# Designing a minibinder for a phage tail assembly chaperone

The target is the phage tail assembly chaperone protein (E, or 41 or 14) from Bacteria, possibly just one domain of it.

Target sequence: MAYQIEVKQIKPFPVAEFEVTVSGKTQTTHIVSLEESYFKKLTEGRITAEKLVYLSFEFLLDREPNTSILKRFNLREINHYFPEYENEIVTMF

Starting binder sequence: NNNSIASEEEMERFERYFGWAVYAFEFEEPDHPDFEEILERLEEVFLEYKELFESGEVEDFEEGLEEFQDRLEEVIAQ

Structure prediction before any mutation:
Amino acid sequence: MAYQIEVKQIKPFPVAEFEVTVSGKTQTTHIVSLEESYFKKLTEGRITAEKLVYLSFEFLLDREPNTSILKRFNLREINHYFPEYENEIVTMF
Amino acid sequence: NNNSIASEEEMERFERYFGWAVYAFEFEEPDHPDFEEILERLEEVFLEYKELFESGEVEDFEEGLEEFQDRLEEVIAQ
Repeated sequence: MAYQIEVKQIKPFPVAEFEVTVSGKTQTTHIVSLEESYFKKLTEGRITAEKLVYLSFEFLLDREPNTSILKRFNLREINHYFPEYENEIVTMF
Repeated sequence: NNNSIASEEEMERFERYFGWAVYAFEFEEPDHPDFEEILERLEEVFLEYKELFESGEVEDFEEGLEEFQDRLEEVIAQ
């Protein structure tokens, strides 16, 4: 399924928030929080926070439809539910 | 199957969403004053929708799933 992903930062660090709109068969909107410490740990400054959130949704959408993604969550939760996330996402920078 | 029983794939999506929603609540709100009550109510909503999906009473899985998701959000926000 091809999706269009739009990411908009709506709150700054140290706990940033992003509004993510995913357009597929239906459109969904998600609020994603991201702690600065987790952002720096995961990316080591190689990409922007908006790019990280974008890539994370590409990761999620490869595995489930947008209607199965939580409406509101913290980015670090992805690795608990998809244990391969942190290893795979760093290859996508 | 005929008459709207949720498929195995649909039931897996439903159960995964619930697992993630419970995990998110536990991770984000471990000190909530109603923590145990909310967990019990989340499970009650889960069992209600599990039965609806298994009995075929939900005509459209995606609409039923969305309703389930809204119900979980209402419980957490109580």

Every structure and outcome here is a model's prediction, not an experimental result.

## Along helix 1 and out to helix 2

With Glu28→Ser and Ser55→Thr, the binder is predicted to grip the target about as well as the starting design, so neither is kept. Glu28, on helix 1, hydrogen-bonds to the backbone of the target's Asn74 but sits near the like-charged Glu77. Serine gives up both the bond and the repulsion, which may cancel out, and the binder's Phe27 also stops packing on Glu77. Position 55, on helix 2, makes no lasting contact either way.

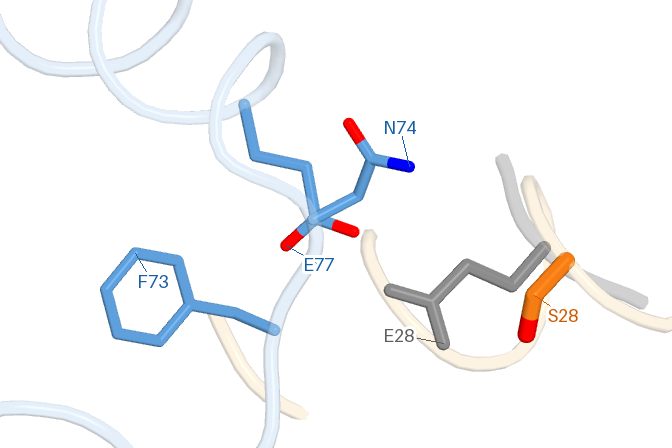
Glu28→Ser near the target's Phe73, Asn74 and Glu77, with the old side chain gray, the new one orange and target residues blue. Only one of the repeated predictions is pictured each time, with dashes for its possible hydrogen bonds; some don't hold up in repeat predictions, and the text doesn't count them.

Computationally, the variant carrying Tyr17→Gln binds far less favorably than the best design so far. Tyr17, on helix 1, packs against the target's Ser68, Ile69 and Leu70. With glutamine, the binder cannot be placed reliably, which suggests that a smaller, polar side chain is a poor cover for this partly hydrophobic loop.

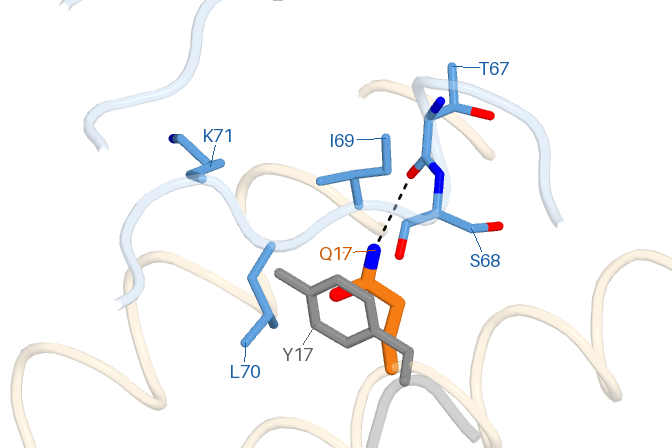
Tyr17→Gln beside target residues Thr67 to Lys71.

Phe46→Tyr is expected to leave the complex about as stable, and it is not kept. Neither ring makes steady contact with the target from this helix 2 position, so the added hydroxyl has no apparent partner there.

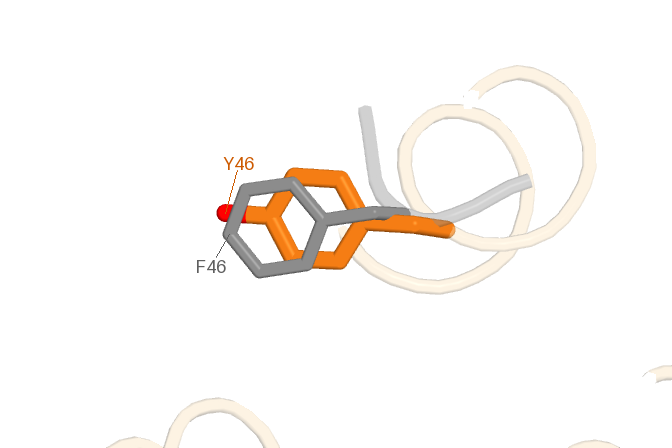
Phe46→Tyr, with no target residue close enough to draw.

## Helices 1 and 3 against the target's Pro65 to Lys71

Under Ala24→Gly and Glu73→Phe, the modelled interface becomes neither stronger nor weaker, and both are set aside. Ala24, on helix 1, only grazes the target's Leu70 and Glu77, and glycine grazes just Glu77. On helix 3, Phe73 packs on the target's Lys71 as glutamate does. The binder's Glu28 loses its bond to Asn74 at no evident cost.

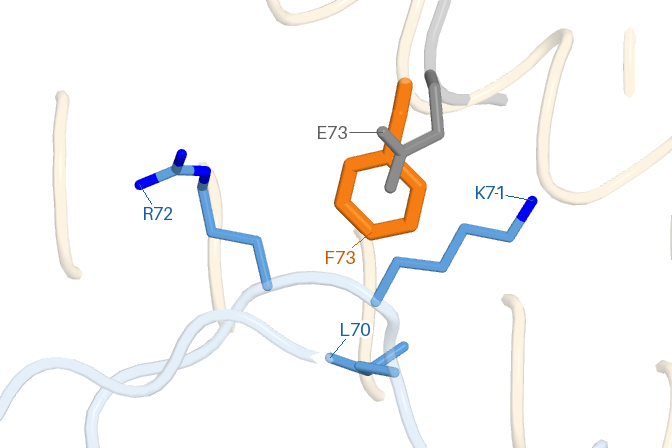
Glu73→Phe beside the target's Leu70, Lys71 and Arg72.

The variant with Arg13→Ala and Glu73→Ile underperforms the best design so far in prediction. Arg13, on helix 1, packs on the target's Pro65 and hydrogen-bonds to Thr67 and Ser68, bonds that alanine's side chain cannot make. That is a plausible cause, but Ile73 may share the blame, and the binding pose is too uncertain to show new contacts.

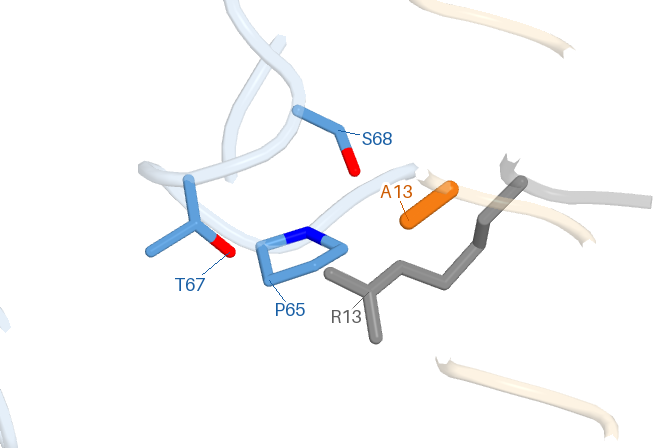
Arg13→Ala near the target's Pro65, Thr67 and Ser68.

Tyr17→Met yields a binder predicted to grip about as firmly as the best design so far, so tyrosine stays. Methionine keeps only the packing on the target's Ser68, and the binder's Phe27 and Glu28 each lose a contact. Helix 3 may compensate: Glu66 gains a salt bridge with the target's Lys71, while Gln69 packs on Leu70 and shifts its hydrogen bond from the backbone of Thr67 to that of Lys71.

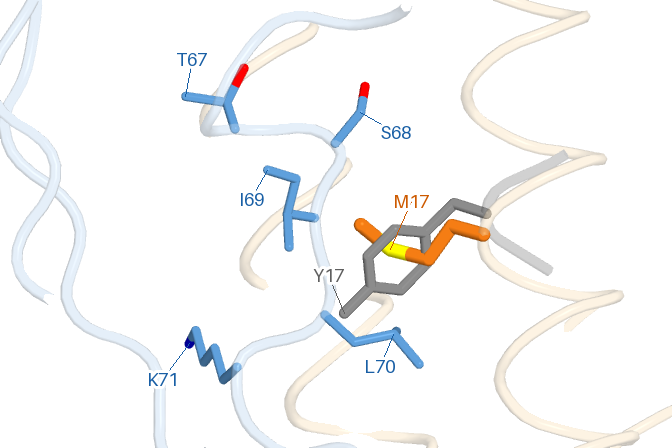
Tyr17→Met beside target residues Thr67 to Lys71.

With Tyr17→Gln and Phe27→Ala, the predicted grip is worse. This removes two rings from helix 1, one over the target's Ser68 to Leu70 and one on Asn74, Arg76 and Glu77. No dependable pose emerges. Gln17 is already damaging alone, so we learn little about Ala27.

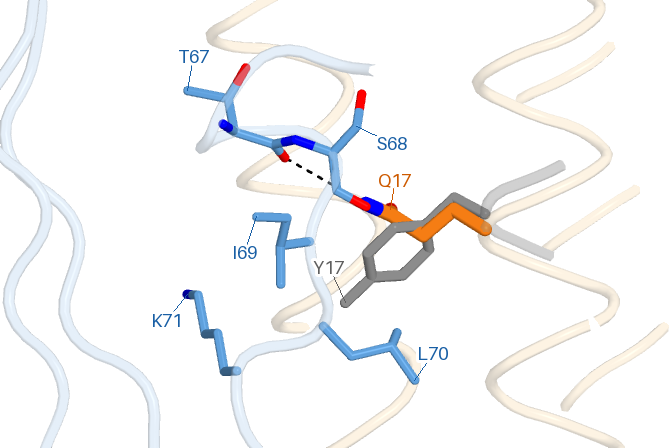
Tyr17→Gln, one of this variant's two mutations, beside target residues Thr67 to Lys71.

## Helix 1 around the target's Glu77 and Tyr81

Computationally, the binder carrying Ala24→Ser binds more favorably and becomes the best design so far. Where alanine only brushes the target's Glu77, serine hydrogen-bonds to it. A hydroxyl adds little bulk and suits a carboxylate partner, which likely explains the gain, even though the binder's Glu28 loses its bond to Asn74.

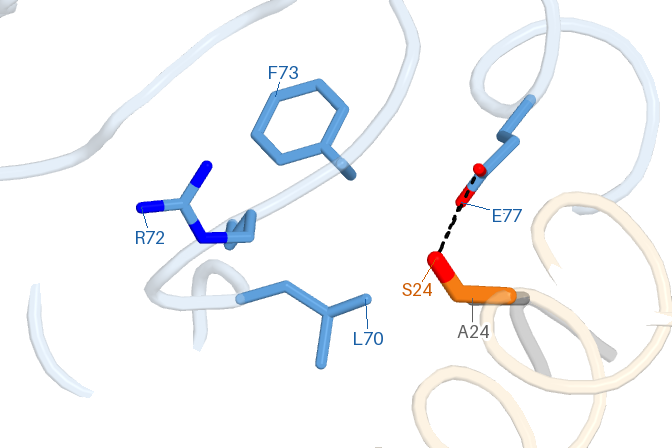
Ala24→Ser among the target's Leu70, Arg72, Phe73 and Glu77.

Ser24→Met with Leu65→Ile is expected to weaken the complex greatly. Methionine cannot make serine's bond to the target's Glu77 and may crowd the site. Leu65, on helix 3, only skims the target's Thr67, but a β-branched isoleucine could disturb that helix. With no reliable pose, the two effects cannot be separated.

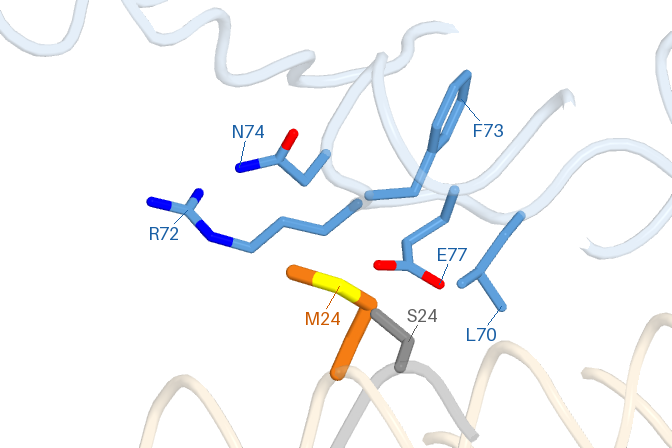
Ser24→Met near the target's Leu70, Arg72, Phe73, Asn74 and Glu77.

Under Arg13→Ile and Phe27→Tyr, the modelled interface becomes weaker. Ile13 packs on the target's Pro65 and Ser68 but lacks arginine's hydrogen bonds to Thr67 and Ser68, and the binder's Glu62 also lets go of Thr67. Tyr27 stays on the target's Arg76 and Glu77 but leaves Asn74. The lost polar bonds are a likely cause, though neither mutation is tested alone.

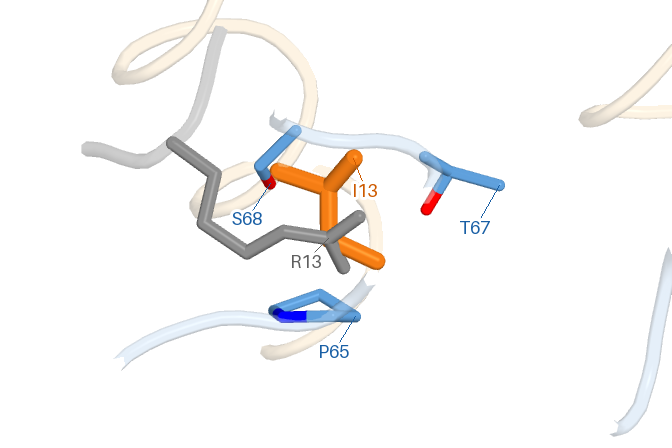
Arg13→Ile near the target's Pro65, Thr67 and Ser68.

The variant with Trp20→Met and Glu57→Arg far outperforms the best design so far in prediction, and both mutations are carried forward. Trp20 packs on the target's Leu60, Leu70, Phe73 and Tyr81 and hydrogen-bonds to Glu77, whereas Met20 packs only on Leu70 and Tyr81. Position 57, in a binder loop, has no steady contact before or after. Elsewhere, the binder's Glu73 gains packing on Lys71 and its Arg13 leaves Pro65.

These contacts do not explain so large a gain. Flexible methionine may fit with less strain, or Arg57 may help by making an acidic binder less negative.

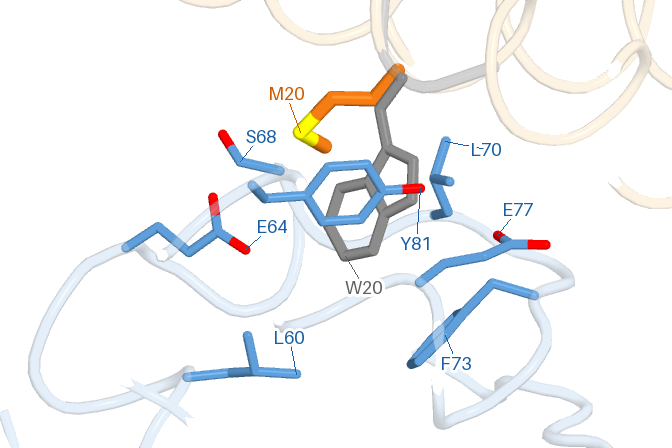
Trp20→Met among target residues including Leu60, Leu70, Phe73, Glu77 and Tyr81.

## Around the target's Thr67, Leu70 and Lys71

Tyr17→Phe with Glu62→Phe yields a binder predicted to grip far less firmly. In the best design so far, Tyr17 also hydrogen-bonds to the backbone of the target's Lys71. Phe17 loses that bond and the packing on Ile69. On helix 3, Phe62 packs on the target's Thr67 instead of hydrogen-bonding to it, and the binder's Arg13 and Gln69 lose their bonds to Thr67 too. Packing seems a poor substitute for this polar network, although either mutation could be responsible.

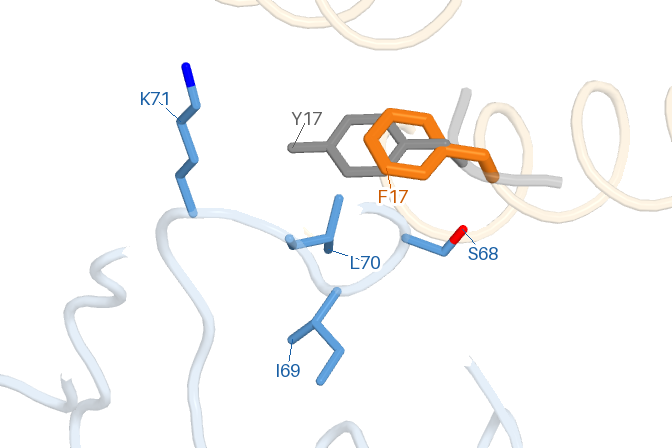
Tyr17→Phe beside the target's Ser68, Ile69, Leu70 and Lys71.

With Tyr17→Met, now in the binder containing Met20, Ser24 and Arg57, the predicted grip is far worse. Methionine again packs only on the target's Ser68. The binder's Gln69 shifts toward Leu70 and Lys71 as before, and its Arg13 returns to Pro65. Why does a once neutral mutation now hurt? Perhaps because tyrosine's bond to Lys71 is lost as well, and the compensating salt bridge from the binder's Glu66 does not appear.

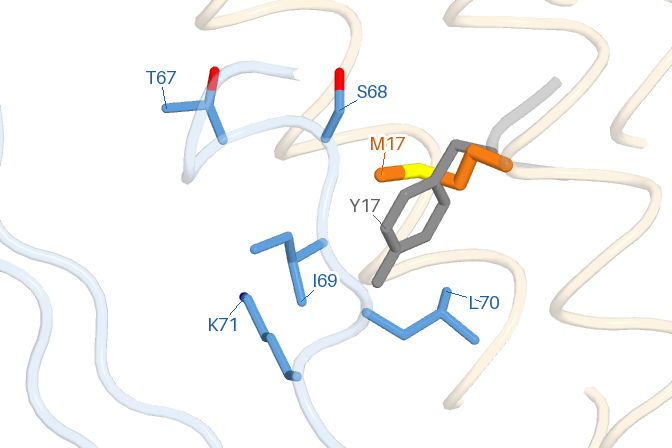
Tyr17→Met in the updated binder, beside target residues Thr67 to Lys71.

Computationally, the binder carrying Ser24→Gly and Glu73→Leu binds much less favorably. Glycine loses the hydrogen bond to the target's Glu77, and the binder's Phe27 slips off that residue too. Leu73 still packs on the target's Lys71 but has no charge to complement it. New contacts from the binder's Arg13 to Pro65 and Glu28 to Asn74 apparently fall short, and both mutations may contribute to the loss.

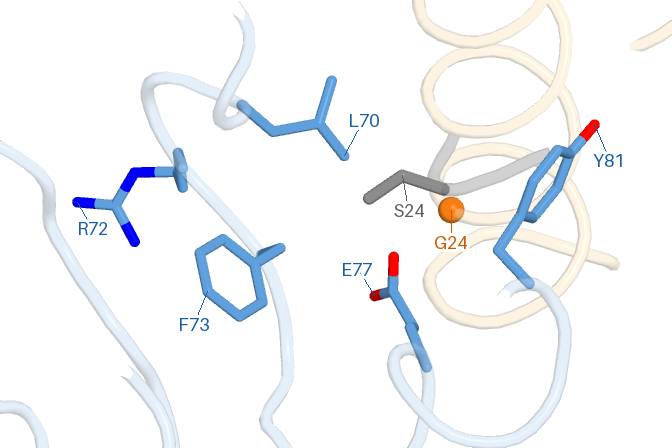
Ser24→Gly near the target's Leu70, Arg72, Phe73, Glu77 and Tyr81.

Glu73→Ser is expected to weaken the complex. Glutamate lies against the target's Lys71, whereas serine makes no lasting contact. It is probably too short, and it also removes a negative charge near the lysine.

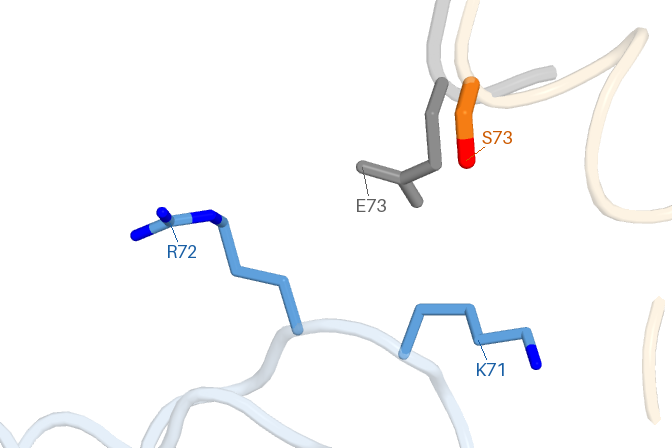
Glu73→Ser near the target's Lys71 and Arg72.

Under Glu73→Phe, the modelled interface becomes much weaker. The ring makes no steady contact here, although it packs on the target's Lys71 in the earlier, neutral variant with Gly24. What position 73 tolerates seems to depend on the rest of the binder.

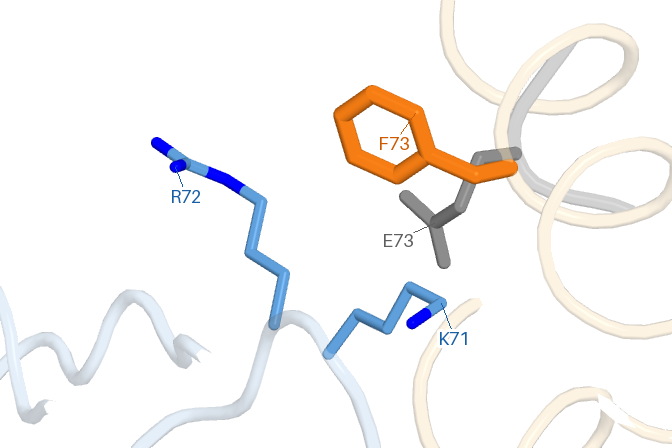
Glu73→Phe in the updated binder, near the target's Lys71 and Arg72.

## Helix 1 from the target's Leu70 to Arg76

The variant with Ala21→Phe and Phe27→Gln outperforms the best design so far in prediction, and both mutations are kept. Phe21 packs on the target's Leu70, which alanine hardly reaches. Gln27 only brushes Arg76 and Glu77, giving up the old ring's packing on them and on Asn74. The binder's Glu28 gains a salt bridge with Arg76, while its Glu73 leaves Lys71. Better hydrophobic cover and the new charge pair could each account for the gain.

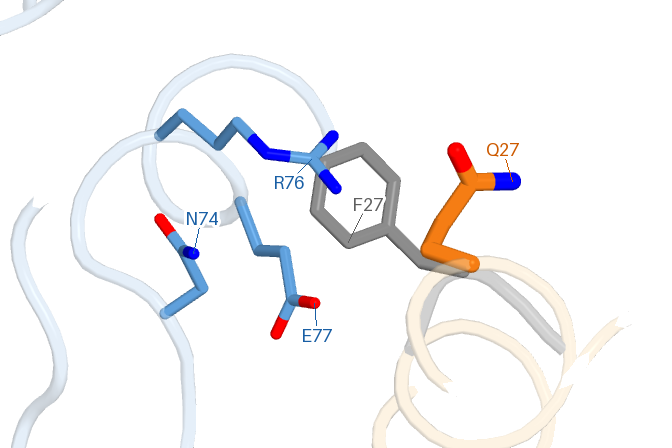
Phe27→Gln near the target's Asn74, Arg76 and Glu77.

## The whole interface

The best design overall carries Trp20→Met, Ala21→Phe, Ser24 in place of alanine, Phe27→Gln and Glu57→Arg. It is predicted to bind far better than the starting design, with a confidently modelled interface.

Final binder sequence: NNNSIASEEEMERFERYFGMFVYSFEQEEPDHPDFEEILERLEEVFLEYKELFESGRVEDFEEGLEEFQDRLEEVIAQ

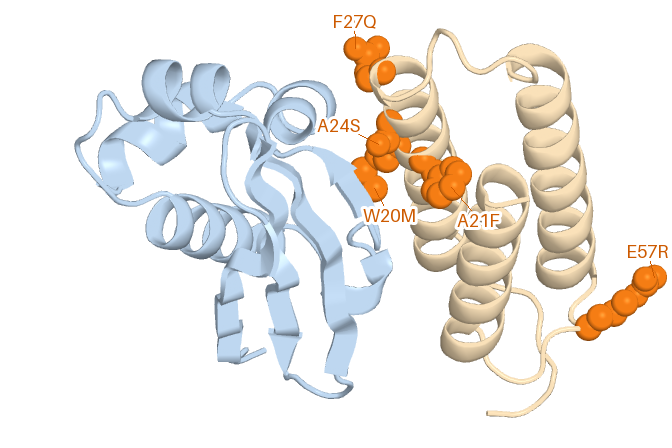
The final complex, with the target pale blue, the binder pale orange and side chains that differ from the start as orange spheres.

## What this target wants from a binder

The predictions favor hydrophobic cover over the target's Leu70, supplied by the binder's Tyr17, Met20 and Phe21, with Met20 also reaching Tyr81. Tyrosine suits position 17 because it both packs and hydrogen-bonds to the backbone of Lys71. Methionine and phenylalanine are supported only as members of paired mutations.

Around that patch, the predictions favor polar partners. The binder's Arg13, Glu62 and Gln69 hydrogen-bond to the target's Thr67, with Arg13 also bonding to Ser68. A small hydroxyl at position 24 meets the target's Glu77, and the binder's Glu28 pairs with Arg76. The binder's Arg16 and Tyr23, never mutated, add contacts around Tyr81. Position 27 need not be aromatic, at least alongside Phe21.

The predictions argue against glutamine at position 17, and against methionine there or serine or phenylalanine at 73 once Met20, Ser24 and Arg57 are present. Variants that put nonpolar residues in place of Arg13, Ser24 or Glu62 also fare worse, though each includes a second mutation.